# Tuning a nanobody against an I42 family protease inhibitor

A phenylalanine was the most distinctive residue of this site, a bulky aromatic ring on a stretch of strands that mixed small hydrophobic side chains with acids and arginines. The target was a protease inhibitor I42 family protein from Burkholderiales, and the binder was a 119-residue nanobody. All structures and outcomes here came from computational prediction, and none was measured.

Target sequence: MPIEISAQDPGASHTLALGDELSLHLDENPTTGYRWQFTQSGAGELALVDDRFVTGSAAPAPGAGGQRVLRFVARKPGEVRLEVANRRAWEPADSALERRVYAILIR

Starting nanobody: QVQLQESGGGLVQSGGSLRLSCAASRNISSFKFMGWYRQAPGNQRELVASISSDGYTYYVDSVKGRFTISRDIAENTVYLQMNSLNPEDTAVYYCKGLLDEGGRLENYWGKGTQVTVSS

Here is the predicted structure of the unmutated complex.
Amino acid sequence: MPIEISAQDPGASHTLALGDELSLHLDENPTTGYRWQFTQSGAGELALVDDRFVTGSAAPAPGAGGQRVLRFVARKPGEVRLEVANRRAWEPADSALERRVYAILIR
Amino acid sequence: QVQLQESGGGLVQSGGSLRLSCAASRNISSFKFMGWYRQAPGNQRELVASISSDGYTYYVDSVKGRFTISRDIAENTVYLQMNSLNPEDTAVYYCKGLLDEGGRLENYWGKGTQVTVSS
């Protein structure tokens, strides 16, 4: 069963079964140079299978923000810290606008 | 720098098969994933299938059992075997690789290859 997580729900613990999908919805305006990046602990318990940018259903204005949607599949059991940071790639990692950490338990 | 080149598209009758190839200019194991996407006229580009750096494959429901993604690391090539094609599979197919370059996630796209399935 797919599980949807938004950036407004940080720090919550989430439990997945093997084969479950997790979609992480992150507000992003890429015209500013700020983009979400992620890291995970462990040995690839979550497989990233899609990365796409979604705007509103109408024709979006140029430069409008939207959501970056990262889709993962739970492929190995374990405990995973999934950290995401909204940062500019050319700046140090500690300069991120926003960071979130999700605790994921895969059983 | 990073280049992806698709080949294998074409015109095929309903029920037929095609095999798409995507040759990469760098080691395909270095991408976080590589995948096939497609775009029909008037639609958004959508995921078809992806393969992770360690070989995990993923398919969207509409192609499961008909399409197979695979790779040949020695040839730096990702494939999409498409069987039991129907007209709804008609689209431009794009190869994509997601690379982490020093903390920056970058999507690299091929130019696309047309697949046309006649009824």

Numbering runs sequentially along each chain, without an antibody scheme.

That phenylalanine was target F38, initially met by L105 from the binder's CDR3. In CDR1, binder F33 lay across target L48 through D51, while framework Y37 hydrogen-bonded to target D50. The binder's CDR2 brought D54, Y56 and Y58 to a patch including target E21, V49, V73 and R75. Each trial changed the baseline, meaning the best design up to that point, and was compared with it.

## Trial 1: Y58D

Y58D ranked far lower and was dropped. The CDR2 tyrosine had hydrogen-bonded to target E21 and rested against E21, V49 and V73. With aspartate, the complex could not be modelled reliably. A short acid probably covered the valines poorly and brought negative charge near the glutamate.

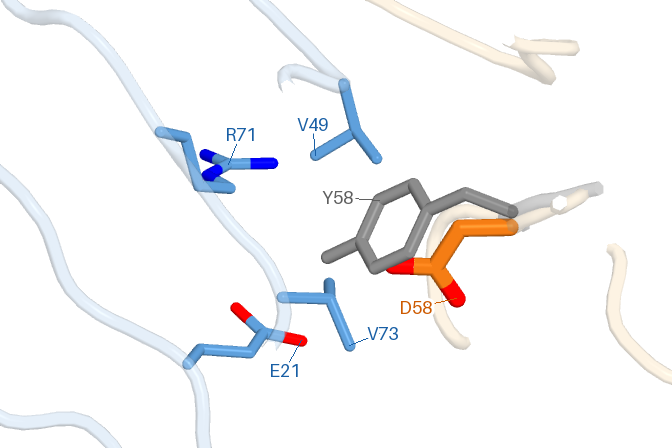
Y58D laid onto the earlier pose near target E21, V49, R71 and V73, with the old side chain gray, the new one orange and target residues blue. Dashes in these pictures mark polar contacts in a single prediction; the text counts only contacts that most of the models share.

## Trial 2: F33N + G103V

Predicted binding was improved by F33N + G103V, which became the baseline. In CDR1, the phenylalanine's broad contact with target L48 through D51 gave way to a hydrogen bond from asparagine to the L48 backbone. In CDR3, the backbone at position 103 switched its hydrogen bond from target Q37 to R87.

Binder L105 picked up a backbone bond to target Q37, while binder Y56 left target V49. A small amide may have suited the accessible strand backbone, but the gain belonged to the pair.

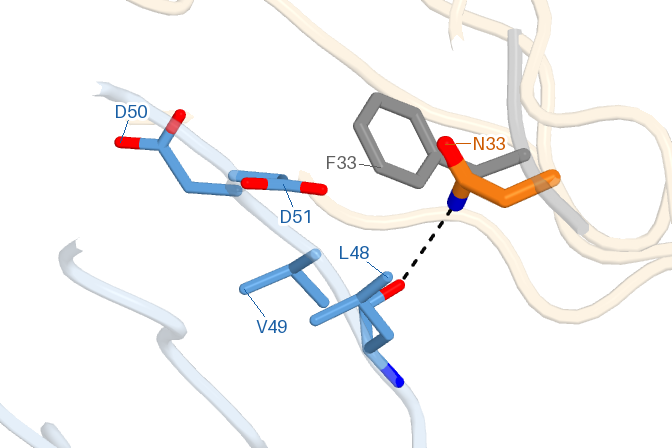
F33N beside target L48, V49, D50 and D51.

## Trial 3: S50W + V103R

S50W + V103R ranked far lower and was discarded. Binder S50 in CDR2 had only grazed target V49, and binder V103 had bonded through its backbone to target R87. No dependable pose emerged. Tryptophan may have crowded the strand, or the new arginine may have been repelled by R87.

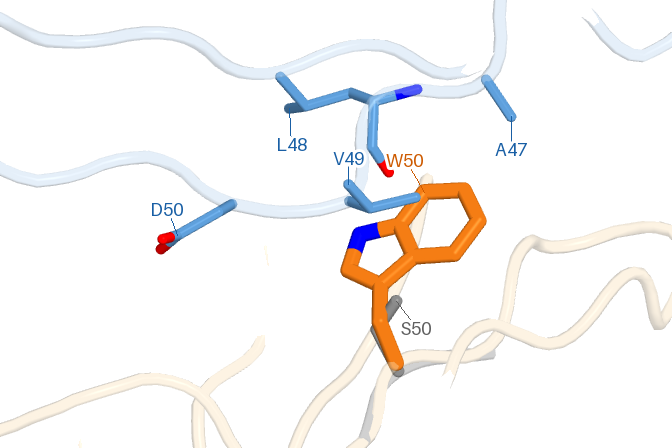
S50W laid onto the earlier pose by target A47, L48, V49 and D50.

## Trial 4: Y58I

Y58I was predicted to impair binding severely, so the tyrosine stayed. Isoleucine offered a hydrophobic surface for target V49 and V73 but had no hydroxyl for E21, and the binder's placement became uncertain. Since this change added no charge, repulsion alone seemed insufficient to explain the sensitivity of position 58.

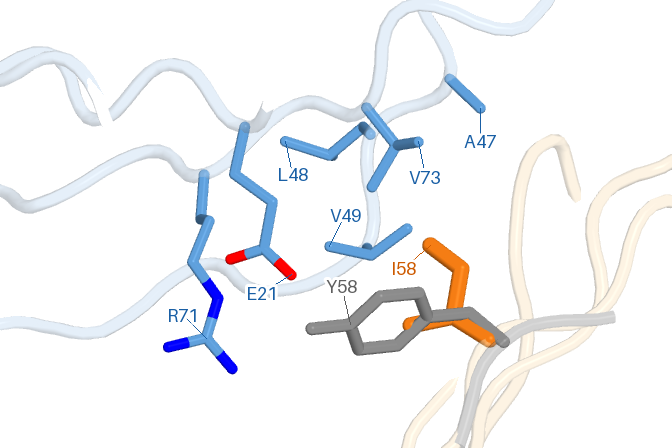
Y58I laid onto the earlier pose among target E21, V49, R71 and V73.

## Trial 5: S50Q + L98E

With S50Q + L98E, predicted binding was much weaker, and neither change was kept. Binder L98 in CDR3 had leaned on target F38, while binder S50 had skimmed target V49. The variant yielded no trustworthy pose. Glutamate was plausibly a poor partner for the aromatic ring, though the longer glutamine could also have interfered.

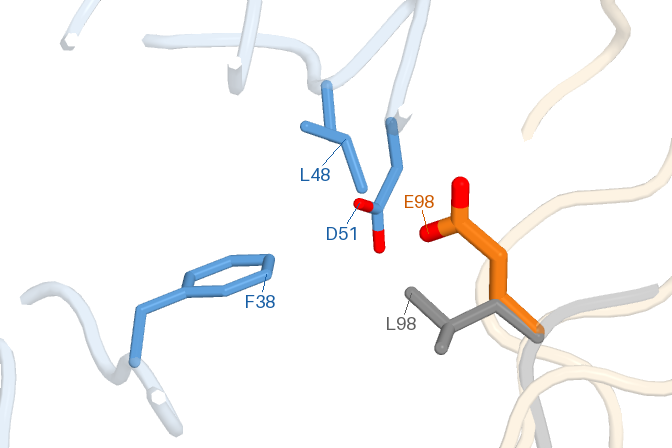
L98E laid onto the earlier pose near target F38, L48 and D51.

## Trial 6: S52Y + Y58W

S52Y + Y58W ranked lower, leaving the baseline in place. The binder adopted a different pose. Its S52 in CDR2 had hardly reached target R75, whereas the new tyrosine lay against target G44 and A47 and hydrogen-bonded to the L48 backbone.

Tryptophan at binder position 58 kept contact with target V49 but lost V73 and the bond to E21. The new contacts apparently did not make up for the old arrangement.

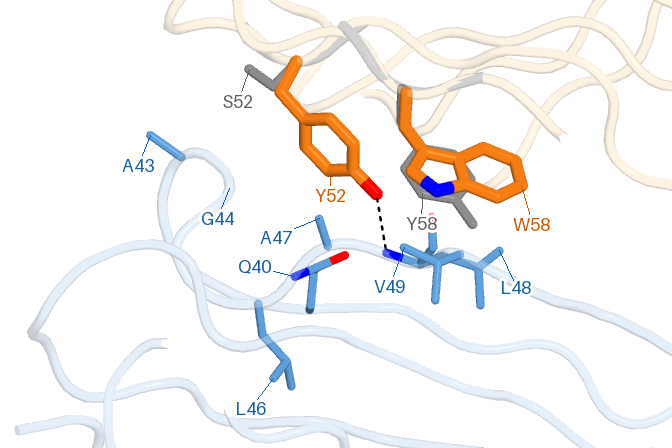
S52Y + Y58W with the old binder laid onto the new pose, near target G44, A47, L48 and V49.

## Trial 7: N33Y + Y58F

Predicted binding was sharply reduced by N33Y + Y58F, and the pair was rejected. Phenylalanine preserved the ring at binder position 58 but lacked the hydroxyl that had reached target E21. Tyrosine at 33 replaced the small amide bonded to the target L48 backbone. The resulting pose was unreliable, and the cost of losing the hydroxyl could not be separated from that of the CDR1 change.

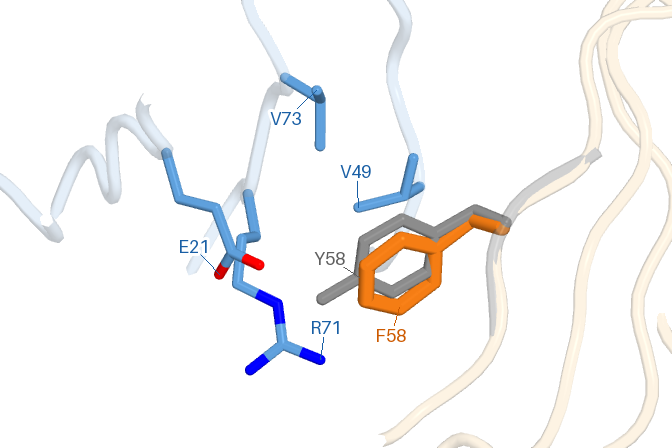
Y58F laid onto the earlier pose by target E21, V49, R71 and V73.

## Trial 8: K32F

K32F was expected to hurt greatly and was set aside. The CDR1 lysine had rested against target F38, so an aromatic partner looked chemically reasonable, yet no convincing complex was predicted. The contacts did not explain this, although a flexible chain may have fitted where a rigid ring could not.

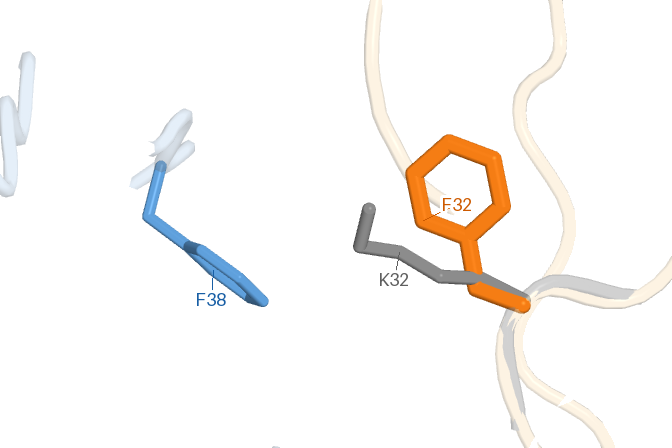
K32F laid onto the earlier pose next to target F38.

## Trial 9: N33Y + Y56D

N33Y + Y56D ranked far below the baseline and went no further. Binder Y56 in CDR2 had covered target A47 and R75, and binder N33 had bonded to the target L48 backbone. The variant had no well-defined placement. Aspartate could in principle pair with R75, but it gave up the ring's broad surface. The change at 33 again obscured the cause.

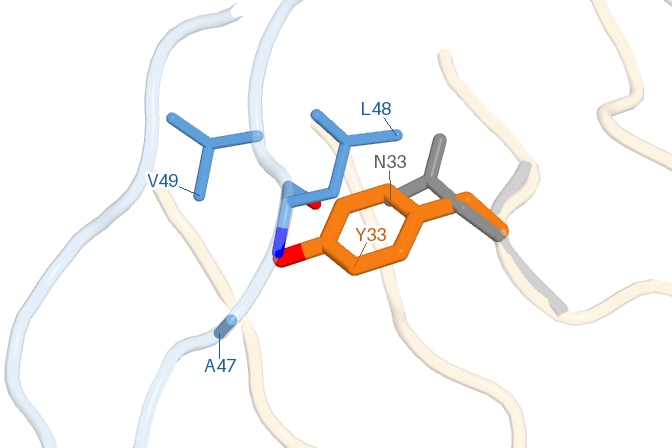
N33Y laid onto the earlier pose along target A47, L48 and V49.

## Trial 10: D54T + Y56D

D54T + Y56D left predicted binding far weaker, so both original residues remained. Binder D54 had formed a salt bridge with R75, on a target loop, while binder Y56 lay against that arginine and target A47. Moving the acid along CDR2 produced no credible pose. R75 may have needed the charge where it was, the neighboring ring, or both.

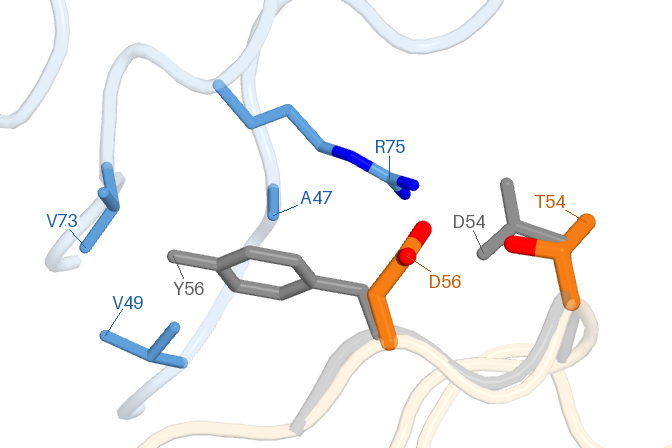
D54T + Y56D laid onto the earlier pose around target A47, V49, V73 and R75.

## Trial 11: N33G

On its own, N33G ranked far lower, and asparagine was retained. Glycine lost the hydrogen bond to the target L48 backbone and made no consistent contact in its place. Neighboring binder K32 also came away from target F38. This suggested that the asparagine both gripped the strand and helped position CDR1, although glycine's flexibility may have added to the loss.

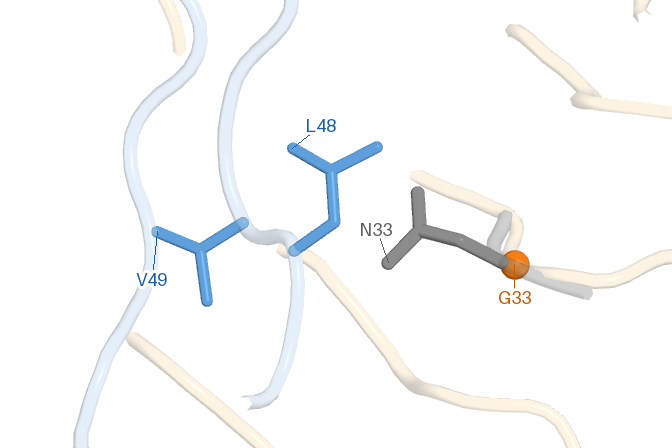
N33G beside target L48 and V49.

## Trial 12: S50D + L98K

The pair S50D + L98K was predicted to impair binding badly and was not adopted. It put charges where binder S50 had brushed target V49 and binder L98 had met target F38, and the model found no reliable arrangement. Both charges at position 98 had now fared poorly, consistent with a hydrophobic preference, but each had come with a change at binder position 50.

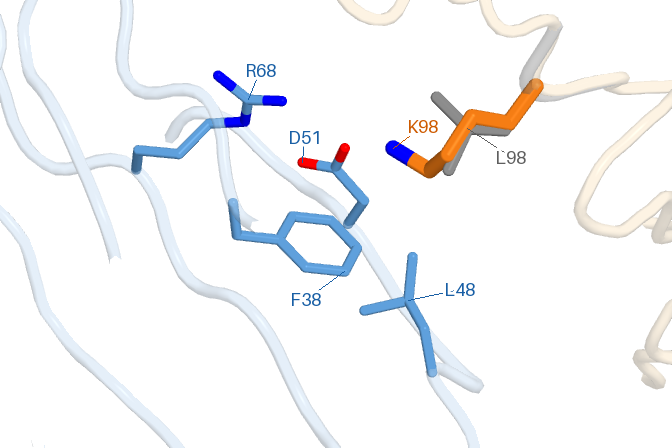
L98K laid onto the earlier pose near target F38, L48, D51 and R68.

## Trial 13: L98I + L105G

Predicted binding was reduced with L98I + L105G, so the baseline stood. The pose shifted, with binder I98 meeting target L48, D50 and D51 instead of F38. Binder L105 had also touched F38 and made a backbone bond to target Q37, whereas glycine only grazed target R35.

Binder K96 gained a salt bridge to target D50, V103 traded its bond to target R87 for contact with W90, and R104 left target A89 for a backbone bond to R35. Losing both leucine contacts with F38 may have outweighed these gains.

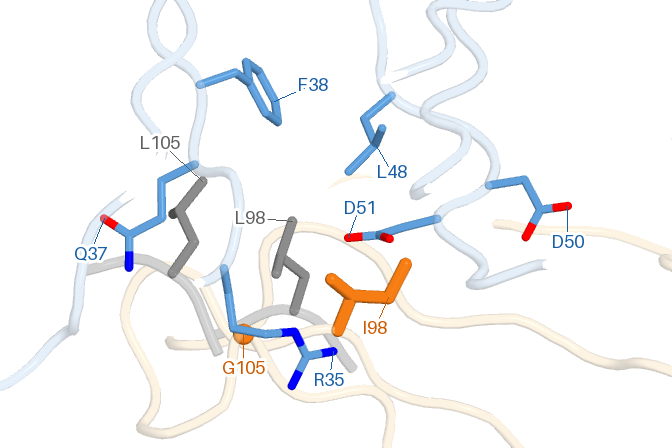
L98I + L105G among target R35, Q37, F38, L48, D50 and D51.

## Trial 14: Y58L

Y58L ranked far lower and was abandoned. Like isoleucine, leucine gave no dependable pose. Hydrophobicity alone apparently could not replace a binder tyrosine that both covered target V49 and V73 and reached E21 with a polar tip.

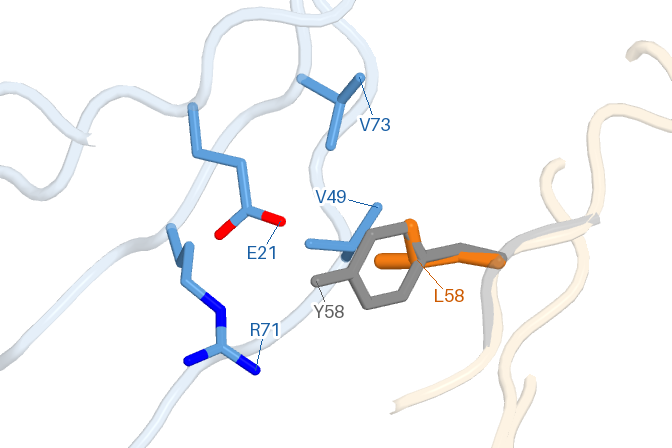
Y58L laid onto the earlier pose near target E21, V49, R71 and V73.

## Trial 15: Y56I + Y58N

Y56I + Y58N was expected to hurt substantially, and both tyrosines stayed. The changes removed the CDR2 rings that had spanned target A47, R75, V49 and V73, leaving the pose unresolved. Asparagine could donate a hydrogen bond, but was probably too short to reach target E21 as tyrosine had.

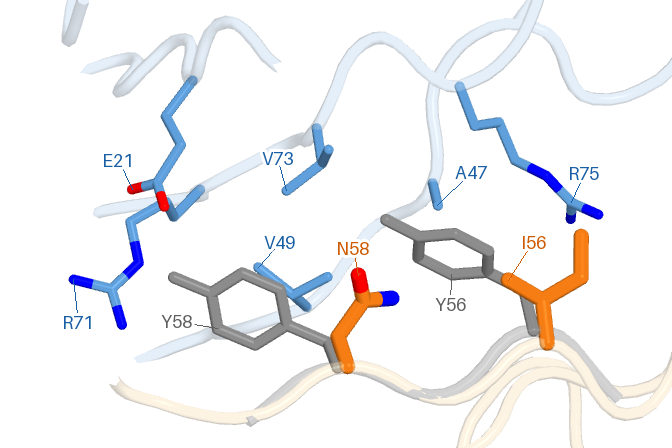
Y56I + Y58N laid onto the earlier pose by target E21, A47, V49, V73 and R75.

## Trial 16: R104F

R104F made predicted binding stronger and became the baseline. The CDR3 arginine had touched target A89, while phenylalanine nestled against R35, W36, Q37 and R87 as well. A neutral ring probably suited this patch because it could lie against the arginines without repelling them.

Nearby, binder L105 moved its backbone bond from target Q37 to R35, and binder N107 bonded to the target D51 backbone. Binder V103 exchanged its bond to target R87 for contact with A89, and binder K32 lost target F38.

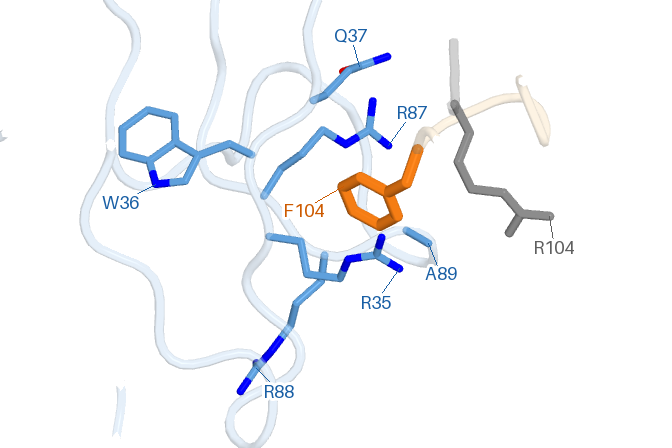
R104F among target R35, W36, Q37, R87 and A89.

## Trial 17: L98I + V103G

L98I + V103G ranked higher, and both changes were carried forward. Binder position 98, by now against target D51, moved to L48, a more natural hydrophobic partner. The restored glycine at 103 gave up the valine's contacts with target R87 and A89 and formed a backbone-to-backbone hydrogen bond with F38.

Binder G102 gained a backbone bond to target Q37, K96 a salt bridge to D50, and K32 a contact with L48. Binder framework residues Y37 and L47 lost contacts with target R52 and D50 respectively, and N107 lost its bond to the D51 backbone. Glycine may have let CDR3 settle closer to the strand, though neither change was tested alone.

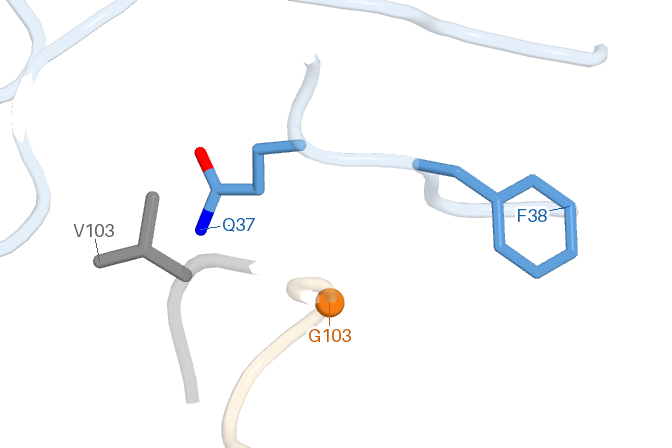
V103G with the old binder laid onto the new pose, beside target Q37 and F38.

## Trial 18: I98F + F104R

Predicted binding was far weaker with I98F + F104R, which was not kept. Binder F98 retained target L48 and added F38, but arginine at 104 touched only A89, giving up target R35, W36, Q37 and R87. Elsewhere, binder K32 left target L48, and binder Y58 lost a hydrogen bond to target R71. Since R104F had helped by itself, its reversal probably contributed, though the larger residue at 98 may have too.

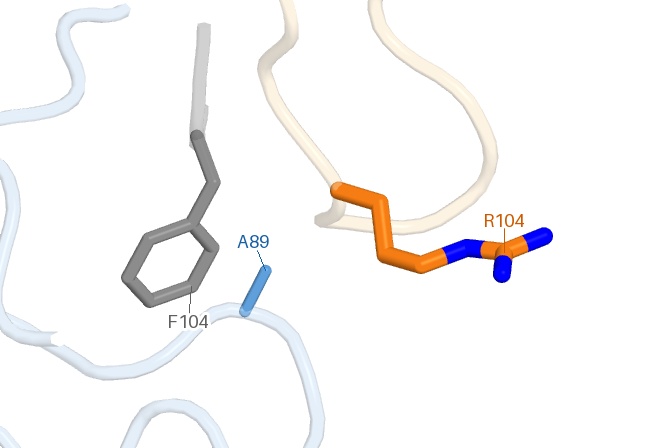
F104R with the old binder laid onto the new pose, next to target A89.

## The resulting design

The best design came from trial 17. It ranked far higher than the start and had a confidently predicted interface. Its net changes were F33N + L98I + R104F, with position 103 back at glycine.

Final nanobody: QVQLQESGGGLVQSGGSLRLSCAASRNISSFKNMGWYRQAPGNQRELVASISSDGYTYYVDSVKGRFTISRDIAENTVYLQMNSLNPEDTAVYYCKGILDEGGFLENYWGKGTQVTVSS

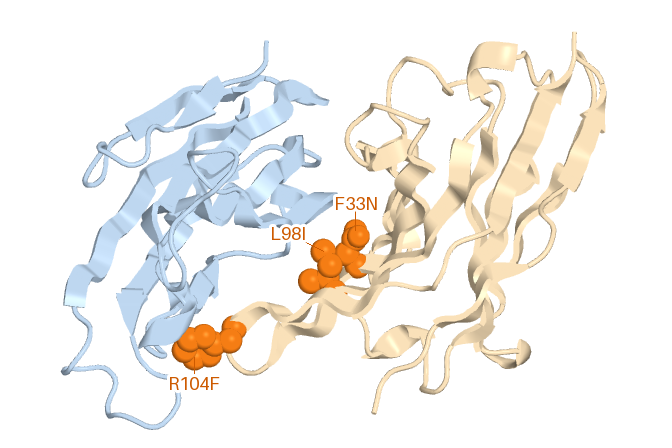
The whole final complex, with the target pale blue, the binder pale orange and side chains that differ from the start shown as orange spheres.

## What this target wants from a binder

The predictions favored tyrosine at binder position 58, covering target V49 and V73 while hydrogen-bonding to E21 and R71. They also favored an aromatic ring at 104 for the patch around target R35 and R87, and asparagine at 33 for the target L48 backbone. These positions had support from single changes, as did keeping binder K32 near target F38.

Paired changes gave more tentative support to an acid at binder 54 and tyrosine at 56 around target R75, and to isoleucine at 98 against target L48. The same held for glycine at 103 and leucine at 105, both beside target F38. Binder Y37 and K96 engaged target D50, and binder E106 formed a salt bridge with target R35, but these were never varied.

The predictions argued against acidic or aliphatic replacements at binder 58, glycine at 33, phenylalanine at 32 and arginine at 104. Larger or charged residues at 50 and charges at 98 also fared poorly, though only in combination. Overall, the favored binder laid rings on the patches around target V73 and R87 and used small residues to hydrogen-bond with the strand backbone between them.